# Reading a nanobody's grip on a thioredoxin-domain protein, swap by swap

A phenylalanine sits on a helix of the target, and the starting nanobody touches it from two directions. A tyrosine, a leucine and an isoleucine extend the greasy patch around it, and acidic residues lie close by. What does such a surface ask of a binder?

The target is a thioredoxin domain-containing protein from Bacillariophyta, the diatoms. Proteins with this fold typically carry out thiol–disulfide chemistry.

Target sequence: MVVPAIKPGEVVHCSSEEDYFEILQLAGDKLVVVDCFAEWCPPCKAIAPVFEAFARQHPQVVFLKVDVDHVPTIKSILSVWAMPTFAFVKHGSKVGSFVGAKESMLKYGIENDGNVGICSSCAIM

The binder is a nanobody, a single antibody domain that makes contact mainly through three loops, CDR1 to CDR3.

Starting binder sequence: DVQLQASGGGSVQAGGSLRLSCVASQNISSFYFLGWYRQVPGSQRERVALINSQNIVYAGSVEGRFTISRDNAKNSIYLQMNNLKPEDSAVYYCRAMGRGSYWGQGTQVTVSS

Numbering is sequential along each chain, not an antibody scheme. The structures and binding effects described here are all computed predictions; none has been measured.

The helix phenylalanine is target F21. In the starting design, binder F33 (CDR1) packs against target Y20, F21 and I77, while binder M97 (CDR3) also covers F21. Binder Y32 (CDR1) rests on target L24, H91 and G92, and binder V57 (CDR2) on target S76. Three binder arginines pair with target acids: R47 (framework) with E17, R95 (CDR3) with E18, and R99 (CDR3) with D29. R47 also hydrogen-bonds to target T73.

Each design below is compared with the incumbent, the best design so far. Try to answer each question before reading on.

## Design 1: F33→L

What happens to predicted affinity for the target when F33→L is introduced into the binder? F33 is the CDR1 ring lying against target Y20, F21 and I77.

Result: Predicted affinity falls by a large margin, and the incumbent stays.

The model finds no reliable placement for L33, so its contacts cannot be read. Leucine is greasy but has no aromatic ring, which is probably a loss beside Y20 and F21.

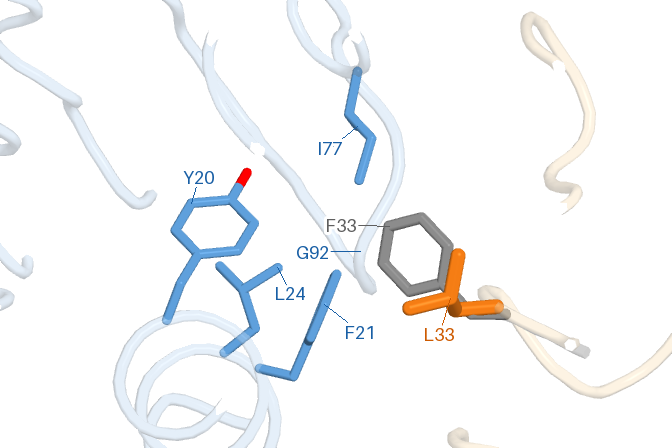
Close-up of F33→L with target Y20, F21, L24, I77 and G92; the old side chain is gray, the new one orange and the target's residues blue. These views use one predicted model apiece and draw its polar contacts as dashes; some don't hold up in repeat predictions, and the text doesn't count them.

## Design 2: R99→H with S101→A

Would this variant be modelled as a downgrade from the incumbent, an upgrade or a lateral move? Both swaps are in CDR3. R99 forms a salt bridge with target D29, and S101 only grazes target Q25.

Result: A downgrade, and a large one by prediction. The incumbent stays.

No trustworthy pose emerges for either new residue. Histidine is mostly uncharged at neutral pH, so weaker attraction to acidic D29 is one plausible cost, but the pair cannot be separated.

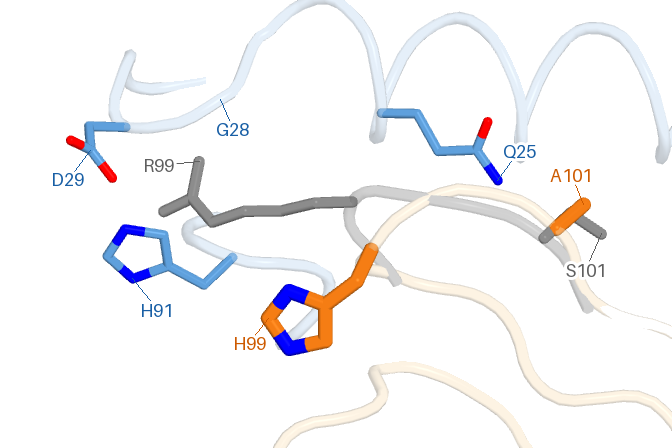
Close-up of R99→H and S101→A, laid onto the earlier design's pose, with target Q25, G28, D29 and H91.

## Design 3: F33→Y with G98→S and G100→S

Do these swaps weaken or strengthen predicted binding to the target? F33 holds its place on target Y20, F21 and I77. G98 and G100, both in CDR3, make only slight contact with target Q25.

Result: They weaken it, with a large predicted loss. The incumbent stays.

The new contacts are unresolved. Tyrosine keeps the ring but adds a hydroxyl, which may sit poorly in a greasy patch; the two serines could equally be to blame.

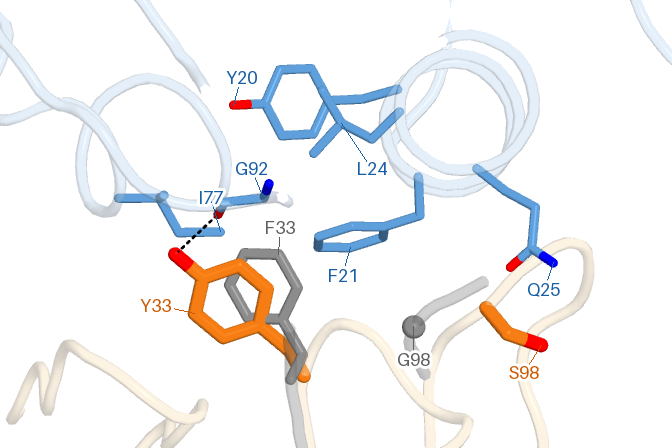
Close-up of F33→Y and G98→S with target Y20, F21, L24, Q25, I77 and G92.

## Design 4: F33→Y with S53→T and G100→E

Does this trio leave predicted binding intact? F33 is the ring on target Y20, F21 and I77. S53 (CDR2) brushes target S93, and G100 (CDR3) brushes target Q25.

Result: No, binding is predicted to be plainly impaired. The incumbent stays.

Again the model commits to no clear arrangement for the new side chains. The added hydroxyl at 33 is a possible cost here too, though E100 also brings a negative charge to a surface that already holds several acids.

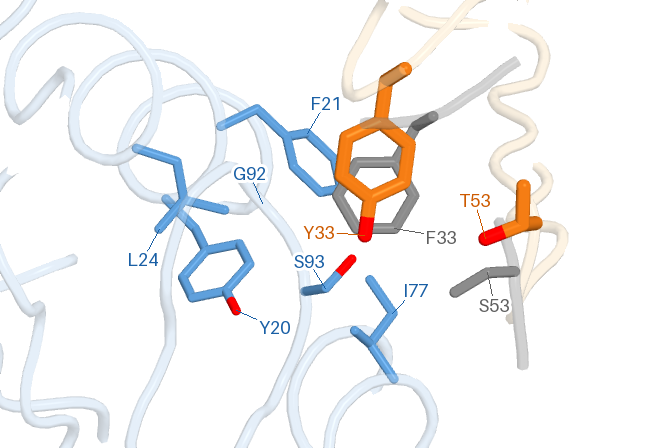
Close-up of F33→Y and S53→T with target Y20, F21, L24, I77, G92 and S93.

## Design 5: V57→I

Classify this variant as predicted to be affinity-enhancing, affinity-reducing or neutral toward the target. V57, in CDR2, packs on target S76.

Result: Affinity-reducing by prediction, and strongly so. The incumbent stays.

The pose is too uncertain to show what I57 touches. Isoleucine is just as greasy as valine and only slightly larger, so a shortage of room is the likeliest reading.

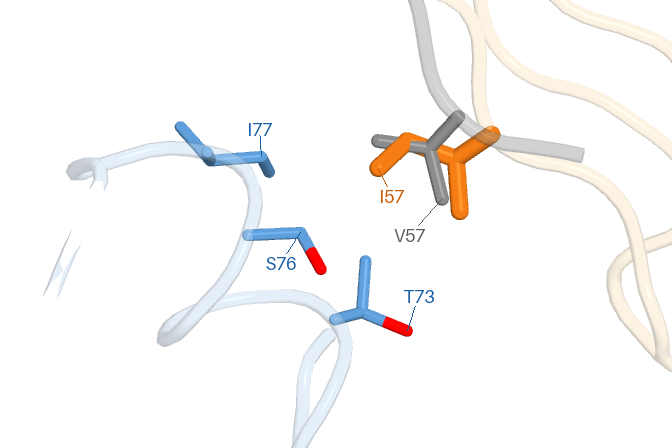
Close-up of V57→I with target T73, S76 and I77.

## Design 6: V57→K

What happens to predicted affinity when V57→K is introduced into the incumbent? The residue being replaced is the same small CDR2 valine, resting on target S76.

Result: Predicted affinity falls, again by a large margin. The incumbent stays.

K57 has no dependable position in the model. Lysine is longer than valine and charged, so both its size and its polarity may count against it.

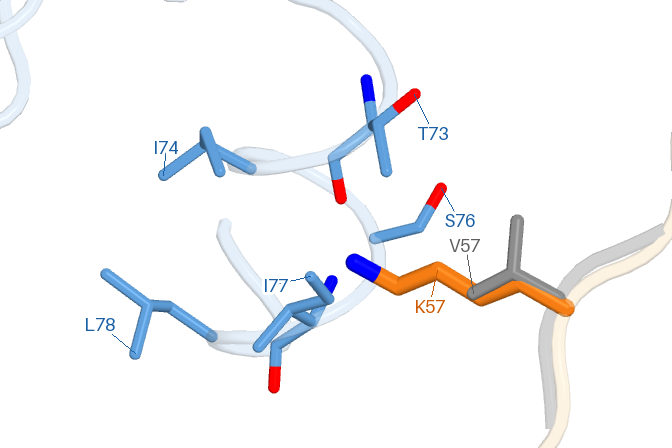
Close-up of V57→K, laid onto the earlier design's pose, with target T73, I74, S76, I77 and L78.

## Design 7: Y32→R with F33→A

Should this variant be considered a predicted downgrade, an upgrade or a lateral move? Both swaps are in CDR1. Y32 covers target L24, H91 and G92, and F33 covers target Y20, F21 and I77.

Result: A downgrade, with a large predicted loss. The incumbent stays.

Neither new residue can be placed with confidence. Two neighboring aromatic rings vanish together, which probably strips away much of the greasy contact, but their shares cannot be told apart.

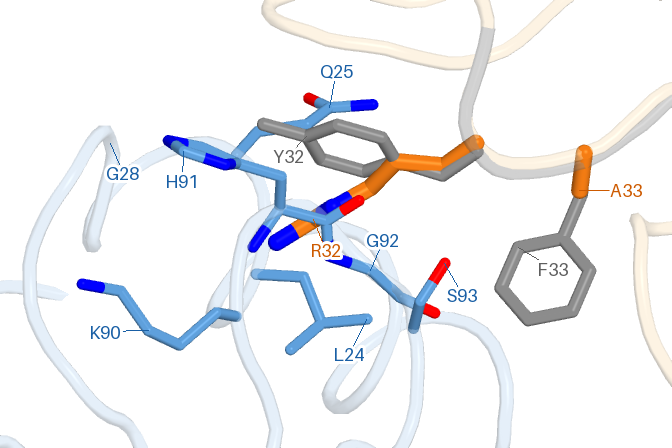
Close-up of Y32→R and F33→A, laid onto the earlier design's pose, with target L24, Q25, G28, K90, H91, G92 and S93.

## Design 8: G100→L

Does G100→L weaken or strengthen predicted binding? G100 is a CDR3 glycine, with no side chain, and it touches target Q25 only lightly.

Result: It strengthens predicted binding, by a plain margin. This design becomes the incumbent, so L100 is carried forward.

L100 itself still makes only light contact with Q25. The gains are next door: the backbone of binder G98 and the residue S101 now both hydrogen-bond to Q25. Leucine may steady a loop that glycine leaves flexible, though the contacts do not prove it.

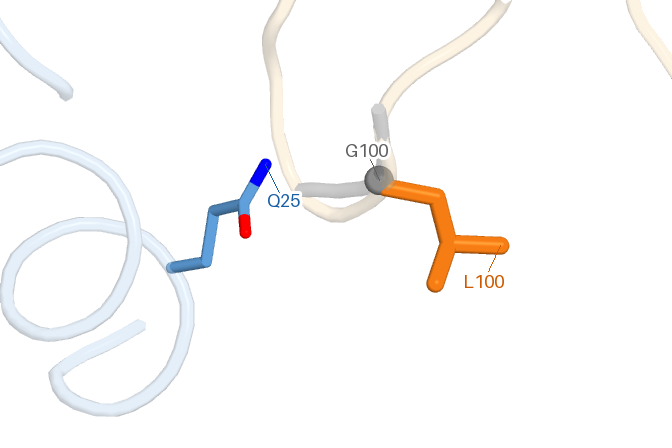
Close-up of G100→L with target Q25.

## Design 9: Y32→N with M97→Y and G98→F

Does this trio leave predicted binding intact? Y32 lies on target L24, H91 and G92, M97 packs on target F21, and the G98 backbone hydrogen-bonds to target Q25.

Result: No, it impairs predicted binding severely. The incumbent stays.

No contacts can be assigned to the three newcomers. Asparagine is small and polar where an aromatic ring had been, a likely cost, yet the two bulky CDR3 rings may matter as much.

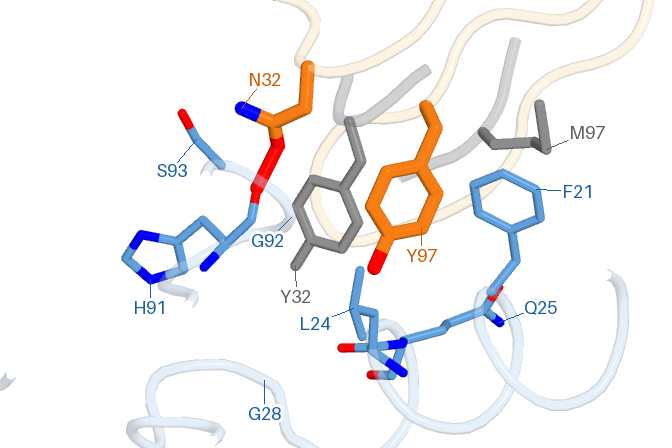
Close-up of Y32→N and M97→Y with target F21, L24, Q25, G28, H91, G92 and S93.

## Design 10: S53→I with R99→Y and L100→G

Classify this variant as predicted to enhance affinity, reduce it or leave it unchanged. In the incumbent, S53 hydrogen-bonds to target S93, R99 pairs with target D29, and L100 lightly touches target Q25.

Result: Affinity-reducing, with a large predicted drop. The incumbent stays.

The modelled interface is not clear enough to interpret. Tyrosine lacks the positive charge that suits D29, but this design also gives up L100 and the S53 hydroxyl, so no single swap can be blamed.

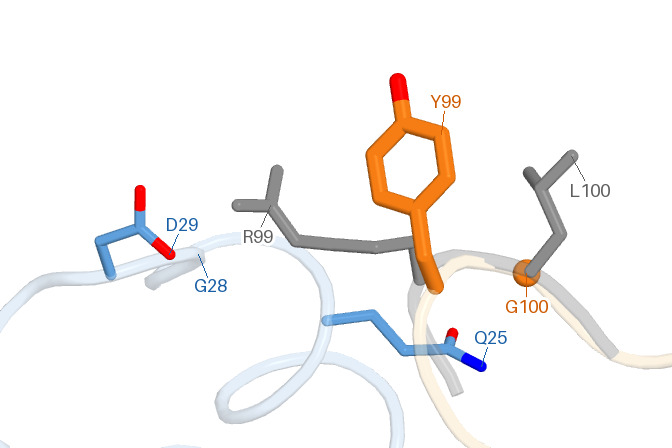
Close-up of R99→Y and L100→G, laid onto the earlier design's pose, with target Q25, G28 and D29.

## Design 11: Y32→A with S53→N and L100→S

What happens to predicted affinity when these three swaps enter the incumbent? Y32 rests on target L24, H91 and G92, S53 hydrogen-bonds to target S93, and L100 grazes target Q25.

Result: Predicted affinity falls by a large margin. The incumbent stays.

Once more, the new residues have no settled contacts. Alanine leaves little of the surface that tyrosine offered, which is the simplest reading, although the other two swaps remain possible contributors.

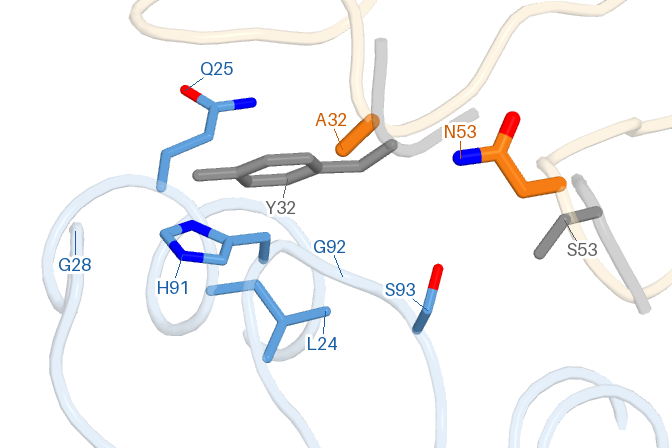
Close-up of Y32→A and S53→N with target L24, Q25, G28, H91, G92 and S93.

## Design 12: F33→W with N55→L

Is this variant a predicted downgrade from the incumbent, an upgrade or a lateral move? F33 packs on target Y20, F21 and I77. N55, in CDR2, hydrogen-bonds to target S79.

Result: A downgrade, and a large one by prediction. The incumbent stays.

The model is unsure where W33 and L55 go. Leucine's side chain cannot hydrogen-bond, so the link to S79 is probably lost, while tryptophan may be too large for its spot.

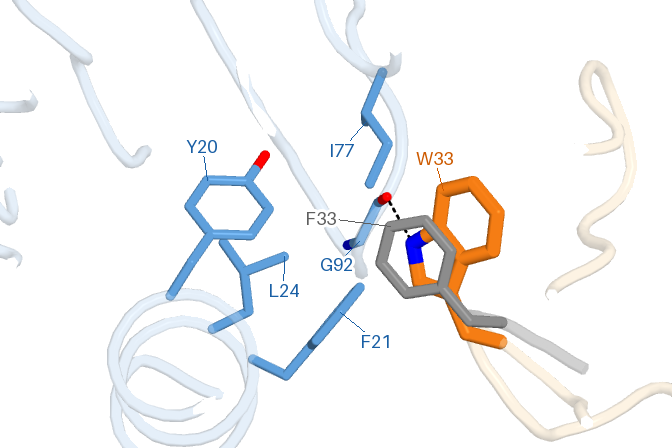
Close-up of F33→W with target Y20, F21, L24, I77 and G92.

## Design 13: Q54→E

Does Q54→E weaken or strengthen predicted binding? The Q54 side chain, in CDR2, hydrogen-bonds to the backbone of target K94.

Result: Neither; predicted binding holds about steady. The incumbent stays.

E54 keeps no steady contact with the target, not even a salt bridge to the positively charged K94. The lost hydrogen bond was probably worth little.

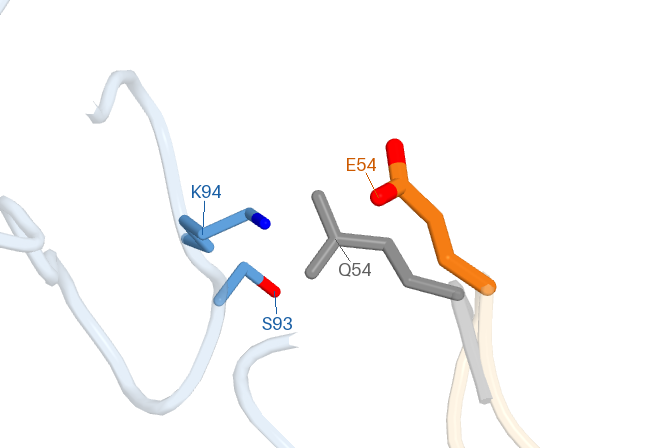
Close-up of Q54→E with target S93 and K94.

## Design 14: F33→W

Does F33→W, made alone, leave predicted binding intact? F33 is still the ring on target Y20, F21 and I77.

Result: No, predicted binding is plainly impaired. The incumbent stays.

This time the contacts can be read. W33 keeps F21 and I77, loses Y20, and hydrogen-bonds to the backbone of target G92. Around it, binder Y32 leaves G92 for target G28 and D29, R47 gives up its hydrogen bond to T73 and packs on F21, and N55 loses S79. Tryptophan's extra bulk probably disturbs its neighbors. The predicted loss is smaller than when N55→L came along, which suggests that N55→L adds harm.

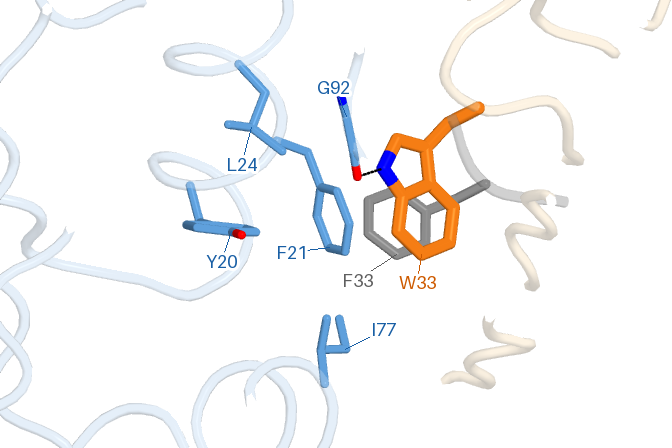
Close-up of F33→W with target Y20, F21, L24, I77 and G92.

## Design 15: Y32→L with Q54→E and S101→H

Classify this variant as predicted to be affinity-enhancing, affinity-reducing or neutral. Y32 covers target L24, H91 and G92, Q54 hydrogen-bonds to the K94 backbone, and S101 hydrogen-bonds to target Q25.

Result: Affinity-reducing, by a large predicted margin. The incumbent stays.

The new contacts are undefined. Q54→E alone was nearly neutral, so suspicion falls on the other two: leucine has no aromatic ring, and histidine is much bulkier than serine.

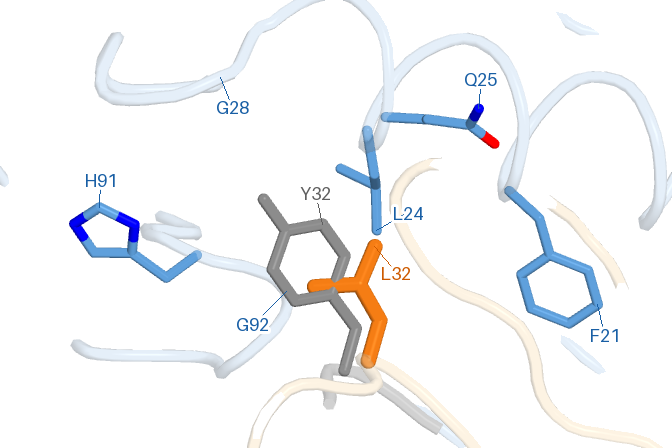
Close-up of Y32→L with target F21, L24, Q25, G28, H91 and G92.

## Design 16: I56→T with S101→T

What happens to predicted affinity when this pair is introduced? I56, in CDR2, has no steady contact with the target. S101, in CDR3, hydrogen-bonds to target Q25.

Result: Predicted affinity rises by a plain margin. This design becomes the incumbent, so T56 and T101 join L100.

T101 keeps the hydrogen bond to Q25, as expected of a residue that retains the hydroxyl, and T56 still touches nothing steadily. The listed contacts therefore do not explain the gain, and neither swap can claim it.

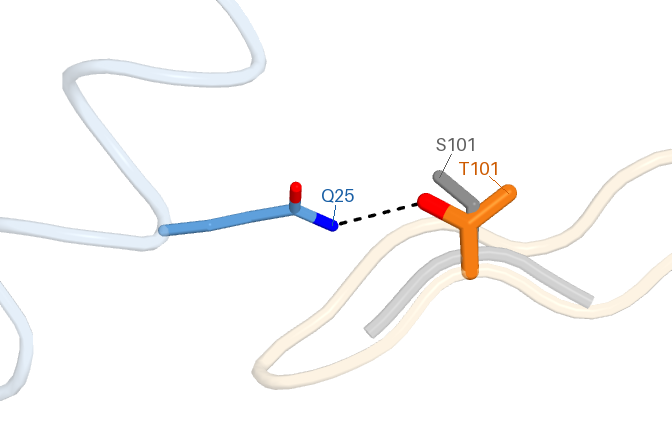
Close-up of S101→T with target Q25.

## Design 17: Q54→E

Against this newer incumbent, is the Q54→E variant a predicted downgrade, an upgrade or a lateral move? Q54 now packs on target K94 as well as hydrogen-bonding to its backbone.

Result: Essentially a lateral move by prediction. The incumbent stays.

E54 merely skims K94. Opposite charges alone do not secure a modelled salt bridge here, and losing glutamine's contacts again seems to cost little.

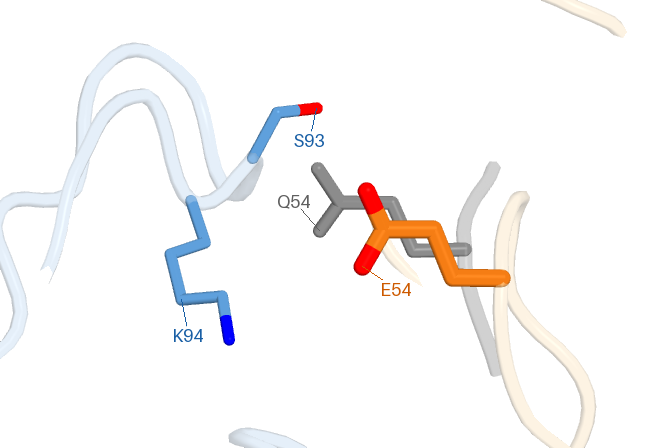
Close-up of Q54→E with target S93 and K94.

## Design 18: Q54→D with M97→I and R99→K

Do these swaps weaken or strengthen predicted binding? Q54 contacts target K94, M97 packs on target F21, and R99 packs on target G28 while pairing with D29.

Result: They strengthen it, by a plain predicted margin. This design becomes the incumbent, carrying D54, I97 and K99 forward.

D54 has no steady contact, I97 stays on F21, and K99 gives up the D29 salt bridge for a light touch on Q25. Meanwhile binder L50, in CDR2, gains packing on target I77. That extra greasy contact may help, but the three swaps cannot be separated.

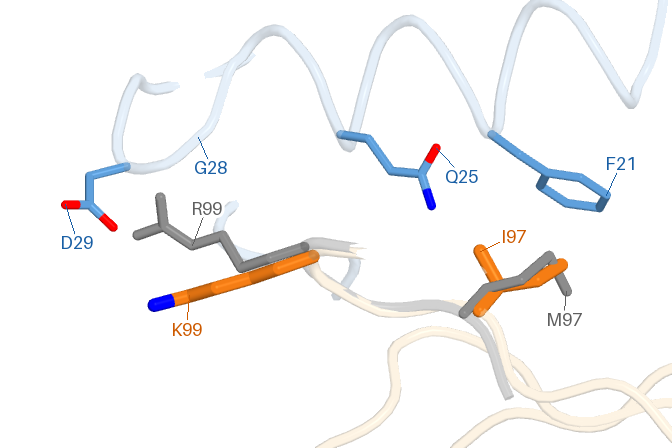
Close-up of R99→K and M97→I with target F21, Q25, G28 and D29.

## The final design

The last incumbent is the overall best. It differs from the start by Q54→D, I56→T, M97→I, R99→K, G100→L and S101→T, and its predicted binding is far stronger than the starting design's. The model is confident of this interface, but whether the protein binds in reality is unknown.

Final binder sequence: DVQLQASGGGSVQAGGSLRLSCVASQNISSFYFLGWYRQVPGSQRERVALINSDNTVYAGSVEGRFTISRDNAKNSIYLQMNNLKPEDSAVYYCRAIGKLTYWGQGTQVTVSS

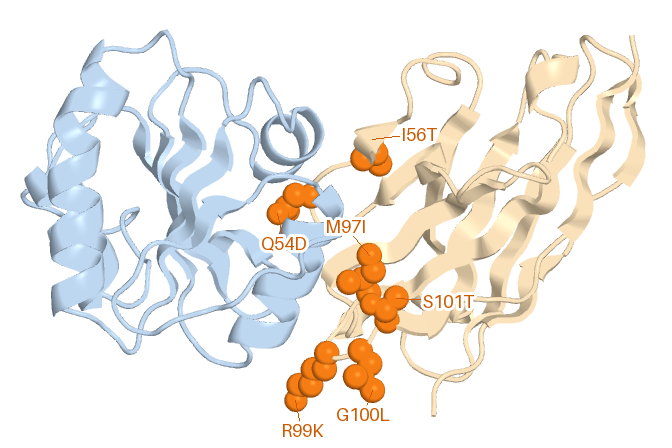
The whole final complex, with the target pale blue, the binder pale orange and the side chains that differ from the start shown as orange spheres.

## What this target wants from a binder

The predictions favor a greasy center. Binder F33 sits on target Y20, F21, L24 and I77, joined by L50 on F21 and I77 and by I97 on F21. Keep phenylalanine at 33: leucine and tryptophan each lose predicted affinity alone, and tyrosine and alanine appear only in losing combinations.

At 32, an aromatic tyrosine suits target L24, H91 and G92. Arginine, asparagine, alanine and leucine all accompany large predicted losses, though never alone. At 57, keep the small valine, which ends up on target T73; isoleucine and lysine each fail alone in the predictions.

Around the center, polar contacts matter. R47 pairs with E17 and hydrogen-bonds to T73, and R95 pairs with E18. Neither arginine was varied, so their value is inferred from contacts alone. N55 hydrogen-bonds to S79 and the I77 backbone, and replacing it with leucine looks costly.

In CDR3, leucine at 100 is favored over glycine. A small residue with a hydroxyl at 101 suits Q25, which the G98 backbone also reaches. At 99, a positive charge looks preferable, but the D29 salt bridge seems dispensable, since lysine lacks it in the best design. Position 54 is tolerant: glutamate is nearly neutral, and aspartate sits in the best design.

What to avoid, then, is extra bulk at 33 or 57, loss of the ring at 32 or 33, and a greasy side chain at 55.